# Tuning a minibinder against a DUF1436 protein

Our target is a DUF1436 domain-containing protein from Bacillota: MDKEFYTISVYVDKDENLIGIPCGESDKYQIADIDTVFLLNAPYTDKVLENYIEKVINACYTKKHNDNVETSTIERYTKKKGFVNATRDYTMISIVKTKTNYSLMPTFNDYEKGPLAIDDDEHILPLNYQEGEMSEVIRGFIEIYLKANMFYKEKAELEAEKNNKN

We start from this 88-residue minibinder: MSAEERLKEVLRRYAEVKAATYDRRRTREELEEIRRLKYEALSLIRELYGEEEYLEAVPPLSGVHADEPLRVGDEVAPIWAFPENLRR

Predicted complex (target, then binder):
Amino acid sequence: MDKEFYTISVYVDKDENLIGIPCGESDKYQIADIDTVFLLNAPYTDKVLENYIEKVINACYTKKHNDNVETSTIERYTKKKGFVNATRDYTMISIVKTKTNYSLMPTFNDYEKGPLAIDDDEHILPLNYQEGEMSEVIRGFIEIYLKANMFYKEKAELEAEKNNKN
Amino acid sequence: MSAEERLKEVLRRYAEVKAATYDRRRTREELEEIRRLKYEALSLIRELYGEEEYLEAVPPLSGVHADEPLRVGDEVAPIWAFPENLRR
């Protein structure tokens, strides 16, 4: 591994289907998403999930980020205008592989700002993690944050509808 | 100790550990302690008050950074550059 950080974004929908997006070099931002997506549909075993995550990580730096576009890969994939709008139906998990470990960080969607980091629930795993360990972390994030995120999205949508009718 | 008294104790300890570690990178051990307290608090809320109150409590117990803008060094970055900025 030549790079210090191999960063991916994993977007999880209400059915637990995954959209994985790797990173690459950016002249503008140093590191940013690349125009590549990897899909995994539920259900998946621990091994299938962990192999999928490694596959997305291994795709990092296979392309450069396109600094000539103002849209993220998730916006282009979902065909929705605006990053916040494109990500409302997903819970995002940030995964970083370094030379010494993996870091898995959940996010929570703010209705106006999009995914926000939940740095007090960051999990650190060794490079030689045992089969099932990474899957357990990811499934734990899904259980807590996907469910809560969908609950808050519904609340925000009901409040927005109420304001339009008044 | 009652579940309500335990929840109060857990929330107090959770707030203390977070405040003591707020302005720096937390160690693995600190992250594990914060997580244990957070999950215990969420579990107690769910037991005492039910599923809706549990779901409502997830964002407040997710920490201060849940409401802060993303940064790249000294600049506010587009949100899709997000994961890199959390590691620096």

Let's look at the site. The binder's first two helices and their connecting loop face an acidic target loop, D119 to E122. Its third helix lies against a target helix bearing I144, Y145, A148, F151 and Y152, while its fourth reaches a separate patch around target Y29 and F83.

Every structure and outcome here is a computer prediction, based on how a model rates the interface, and none is measured. Mutations are always in the binder, and residues numbered above 88 always belong to the target.

## The acidic loop and the outlying patch

We begin with R to N at position 26 and R to A at position 35. This design scores far below the start. Binder R26 had a salt bridge to target D119, and R35 had hydrogen bonds to H123 and the E122 backbone. Now the binder cannot be placed reliably. Losing two positive charges beside an acidic loop is a plausible cause, though we can't separate their effects.

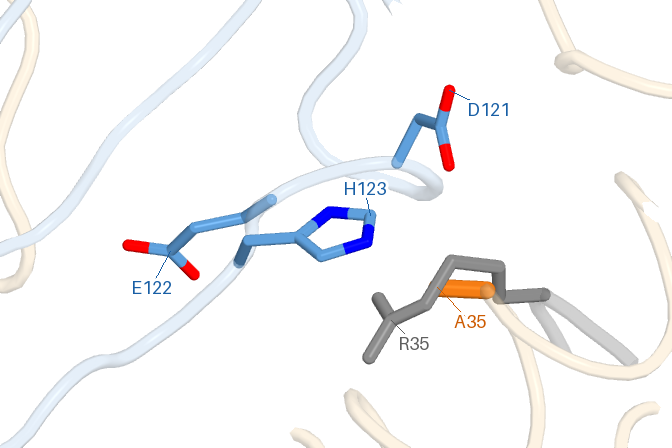
R to A at position 35 beside target D121, E122 and H123, with the old side chain gray, the new one orange and target residues blue. Only one of the repeated predictions is pictured each time, with dashes for its possible hydrogen bonds; the description keeps to bonds found in a majority of the models.

Next comes I to G at position 79, and the modelled interface is essentially unchanged. Packing against target F83 nearly vanishes, while binder V72 picks up target Y29. The isoleucine seems dispensable, but we keep the starting design.

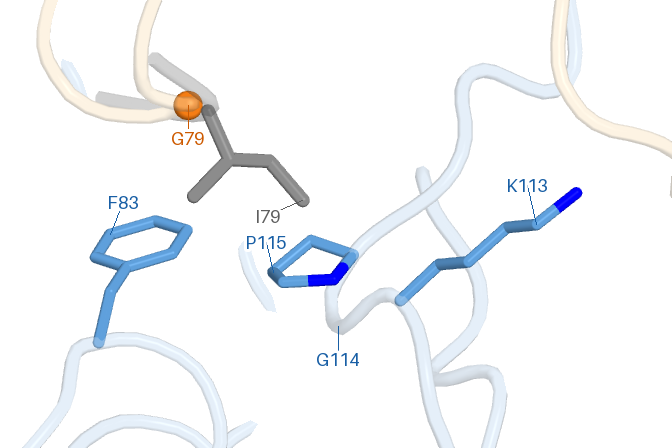
I to G at position 79, with target F83, K113, G114 and P115.

With F to Y at position 82, the modelled interface improves, making this the best design so far. Neither ring holds a steady target contact, so there is no direct explanation. The pose shifts, and binder P78, I79 and W80 lose their respective contacts with target Y29, F83 and H65.

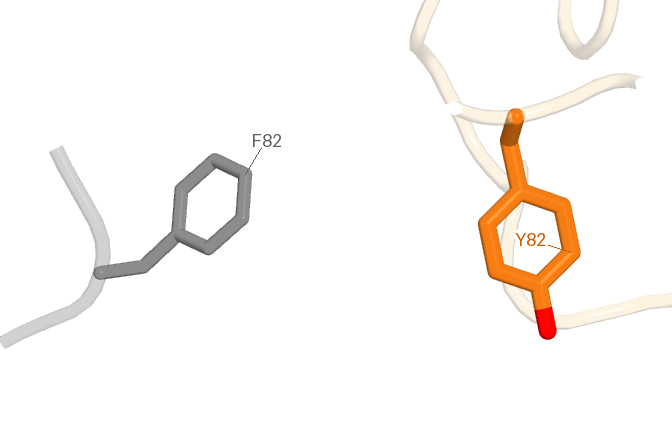
F to Y at position 82, with the old binder laid onto the new pose and no target residue close enough to draw.

## The target helix and its neighboring strands

Carrying Y82 forward, we try Y to K at position 39 and L to D at position 55. This is expected to be a much weaker binder. Y39 had touched target I144 and hydrogen-bonded to D121, while L55 lay against K147, A148 and F151. No dependable pose remains, perhaps because charged groups are costly to bury against nonpolar surface.

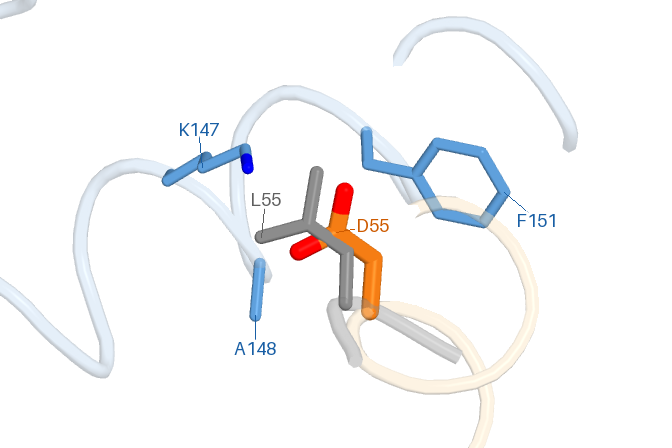
L to D at position 55, with target K147, A148 and F151.

Y to A at position 54 with P to A at position 59 scores about level with the best design so far, and neither is kept. Binder Y54 only grazed the target. A59 retains the proline's contact with target F108 but loses Y152, and new packing by binder L42 and V58 may compensate.

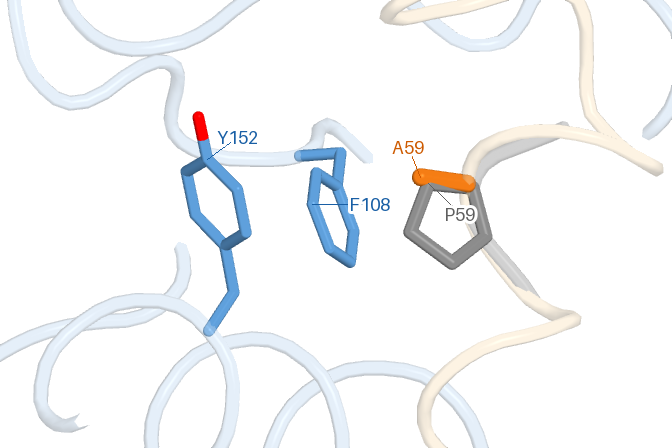
P to A at position 59, with target F108 and Y152.

Now take three mutations together: E to L at position 56, V to I at position 64 and H to Y at position 65. The result is expected to be a stronger binder, and we keep all three. L56 trades a salt bridge with target K155 for packing against it. In the loop after helix 3, I64 reaches beyond F108 to L116 and I118. Y65 settles against F108, D110 and Y152, which histidine only brushed, and hydrogen-bonds to D110. Fuller coverage of this largely nonpolar surface probably helps, though no single mutation can take the credit.

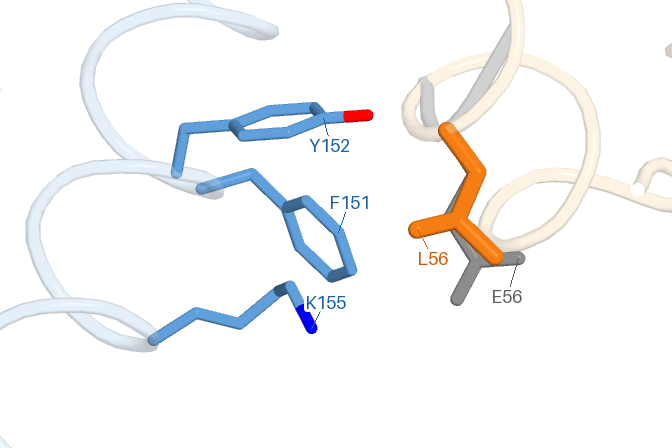
E to L at position 56, with target F151, Y152 and K155.

## Across the acidic loop and the helix face

We combine R to Y at position 35, E to M at position 52 and Y to F at position 54. The modelled interface deteriorates sharply. Binder Y35 rests on target H123, F141 and I144 but lacks the arginine's hydrogen bonds, and Y39 loses its bond to D121. Contacts at 52 and 54 are unchanged, which casts suspicion on 35 without proving it responsible.

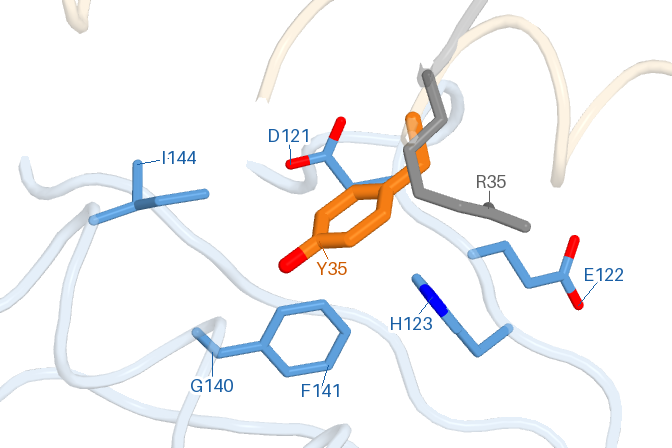
R to Y at position 35, with target D121, E122, H123, F141 and I144.

What about Y to F at position 14 and Y to F at position 82? The pair scores below the best design so far. Binder Y14 had only a glancing contact with target D120, and position 82 has no steady partner. Removing these hydroxyls may act indirectly, since binder Y65 lets go of F108 and D110.

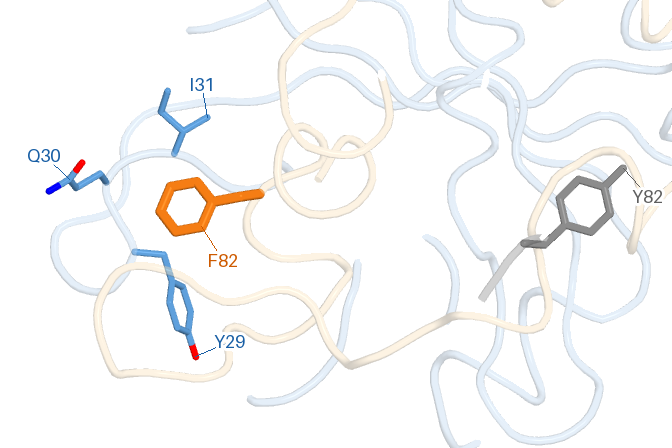
Y to F at position 82 near target Y29, Q30 and I31, with the old binder laid onto the new pose.

A design with Y to I at position 39, E to F at position 52 and L to Y at position 55 is expected to be a weaker binder. I39 still meets target I144 but has no hydroxyl to offer D121, which may matter. The new rings at 52 and 55 find no additional partners.

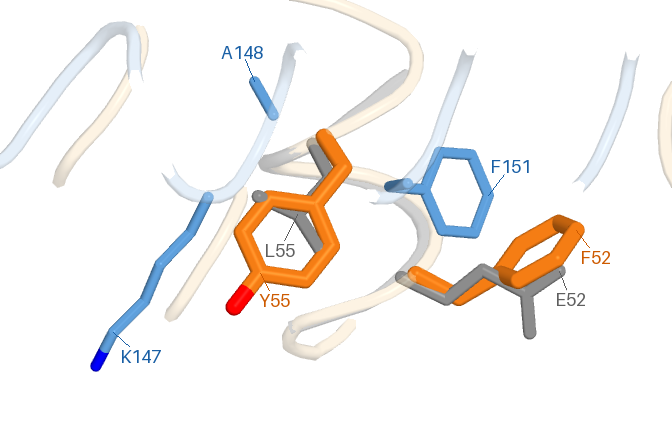
L to Y at position 55 and E to F at position 52, with target K147, A148 and F151.

On its own, L to H at position 56 scores far below the best design so far. Histidine keeps the leucine's contacts and even adds a hydrogen bond to target K155, but the pose shifts. The contacts alone don't explain the drop.

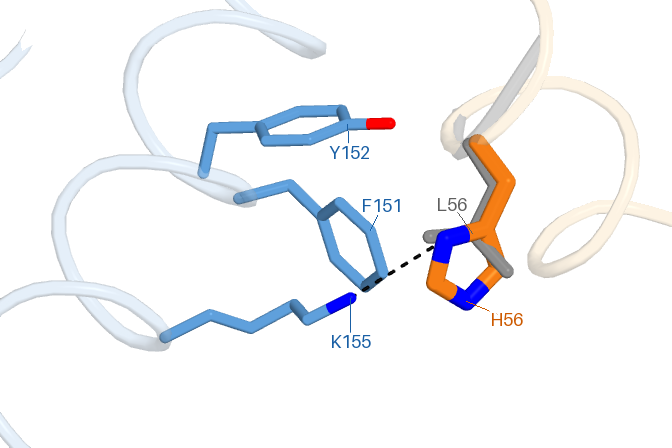
L to H at position 56, with target F151, Y152 and K155.

With R to S at position 26, the modelled interface deteriorates greatly. At this stage the binder's loop arginine only skims target D120. Yet with serine the pose moves and binder Y65 loses F108 and D110. Perhaps the positive charge helps orient the binder from a distance.

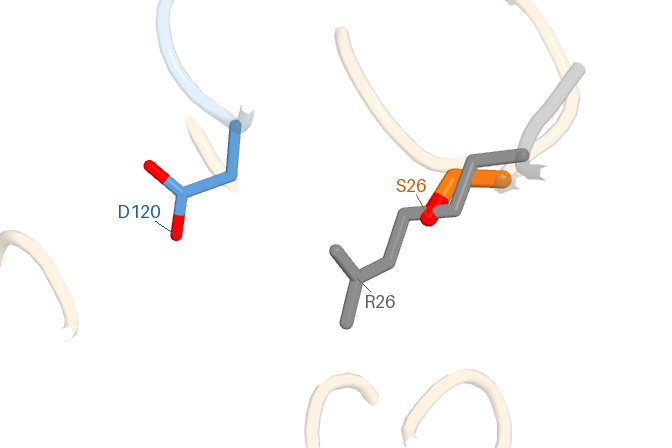
R to S at position 26, with target D120.

Next are K to W at position 38, L to V at position 56 and P to F at position 59. We expect a much weaker binder. W38 replaces a hydrogen bond to target Y145 with packing, V56 loses K155, and F59 spreads onto I118, Y145, A148 and N149. The added bulk may displace neighbors, since binder S62, I64 and Y65 each give up an interaction.

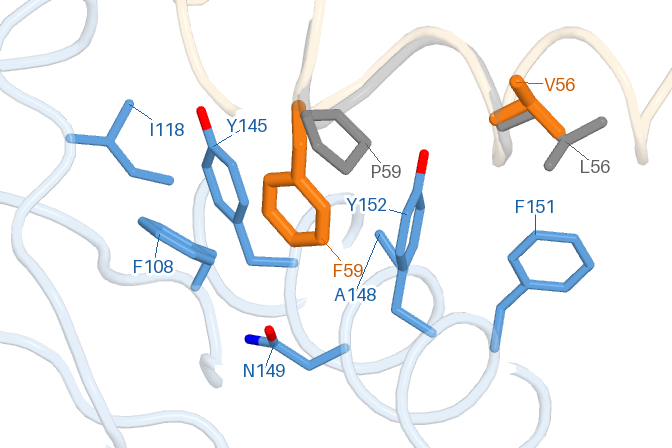
P to F at position 59 and L to V at position 56, with target F108, I118, Y145, A148, F151 and Y152.

## Around the end of helix 3 and the acidic loop

Now we pair P to V at position 60 with Y to F at position 82. This scores above the best design so far and replaces it. Neither new residue touches the target steadily, but binder Y14 gains a hydrogen bond to D120, R26 a salt bridge to D119, and L56 packing against Y152. Replacing proline may let helix 3 settle differently. Position 82 is back to its original residue, so its preference appears to depend on context.

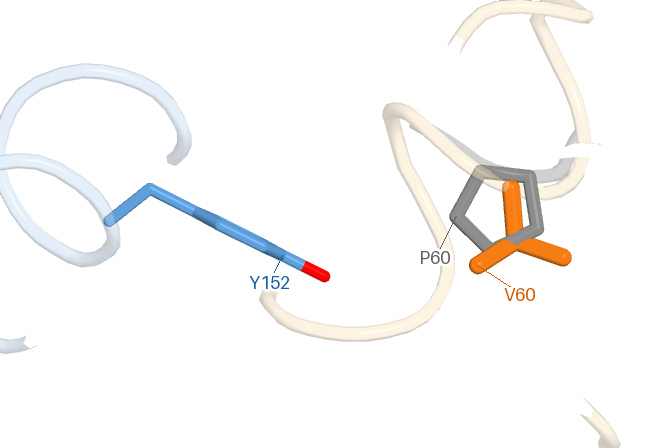
P to V at position 60, with target Y152.

From there, I to R at position 64 makes the modelled interface deteriorate. Arginine keeps target L116 and hydrogen-bonds to the A117 backbone, but gives up F108 and I118. That patch seems better served by a branched hydrocarbon.

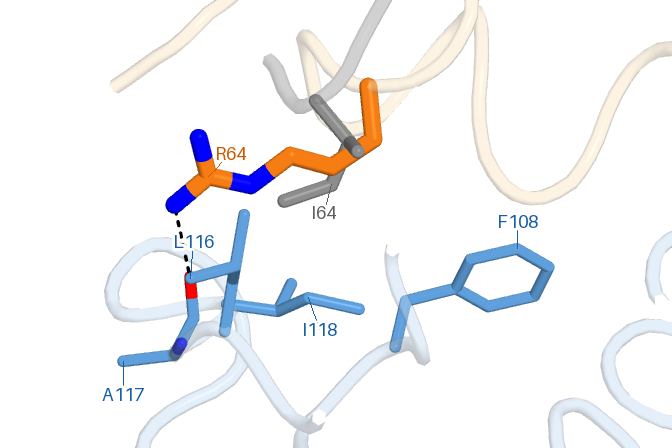
I to R at position 64, with target F108, L116, A117 and I118.

L to R at position 61, in helix 3, is expected to give a far weaker binder. The leucine hardly reached target D120, yet the model now finds no convincing placement. Target contacts don't account for this; leucine may support the binder's own fold.

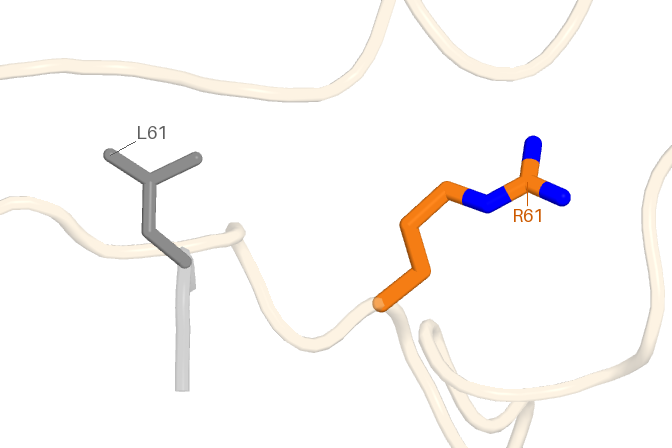
L to R at position 61, laid onto the earlier design's pose, with no target residue close enough to draw.

Together, R to P at position 35 and I to M at position 64 score below the best design so far. Proline keeps packing on target H123 but loses the arginine's hydrogen bonds and its salt bridge to D121, and it may strain helix 2. Methionine holds only L116. Either mutation could contribute.

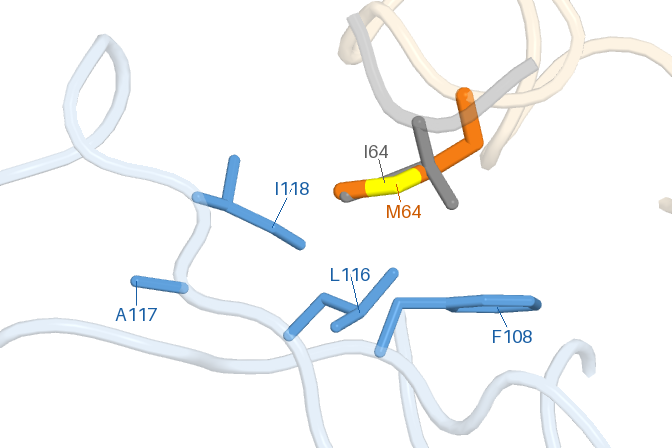
I to M at position 64, with target F108, L116, A117 and I118.

Reversing a charge, R to E at position 35, yields what is expected to be a weaker binder. Glutamate still hydrogen-bonds to target H123, but puts a negative charge beside D121. Binder Y14 and R26 also lose their links to the acidic loop, consistent with repulsion.

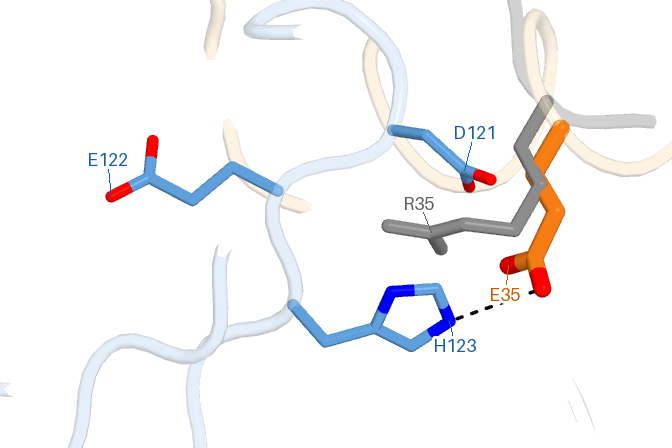
R to E at position 35, with target D121, E122 and H123.

With P to L at position 59, the modelled interface deteriorates severely. Leucine adds contacts with target A148 and F151, while binder L56 loses F151 and its backbone hydrogen bond to Y152. Alanine was tolerated here and phenylalanine fared badly, both alongside other mutations, so space is probably limited.

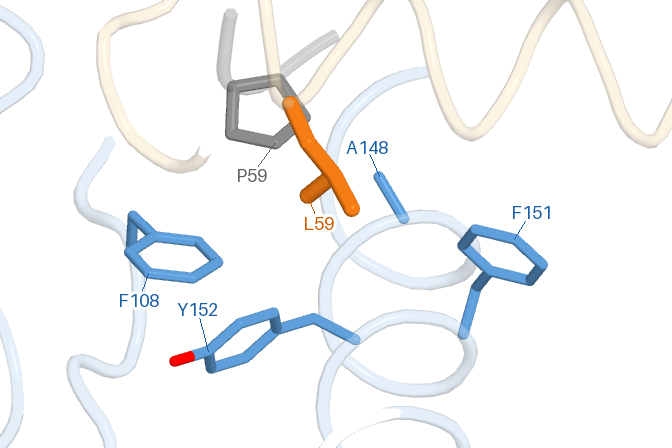
P to L at position 59, with target F108, A148, F151 and Y152.

## The whole interface

The best design overall is this one: MSAEERLKEVLRRYAEVKAATYDRRRTREELEEIRRLKYEALSLIRELYGEEEYLLAVPVLSGIYADEPLRVGDEVAPIWAFPENLRR

It carries E to L at position 56, P to V at position 60, V to I at position 64 and H to Y at position 65. It scores far above the start, with a confidently predicted interface.

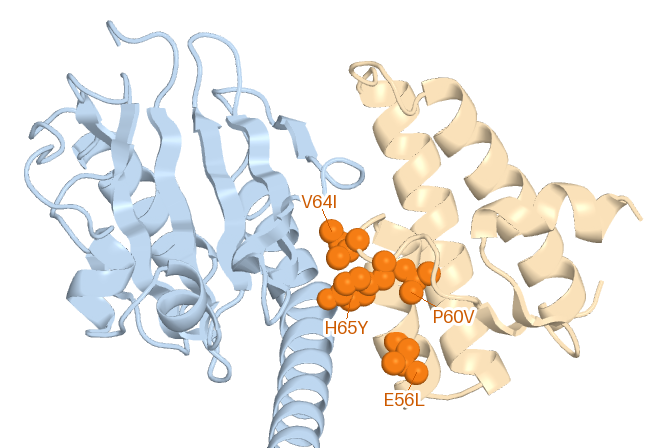
The final complex, with the target pale blue, the binder pale orange and side chains that differ from the start as orange spheres.

So what does this target want? At its acidic loop, the predictions favor positive binder side chains, especially R26 and R35. K18, R25 and K38 add salt bridges, and Y14 and Y39 add hydrogen bonds. Against the target's helix and strands, they favor nonpolar packing from L55, L56 and V58, a compact residue at 59, isoleucine at 64, and a tyrosine at 65 that reaches D110.

They argue against negative charge at 35, histidine at 56, bulk at 59, and arginine at 61 or 64. Extra contacts at one position are no guarantee of a better predicted binder, so always check what the neighbors lose.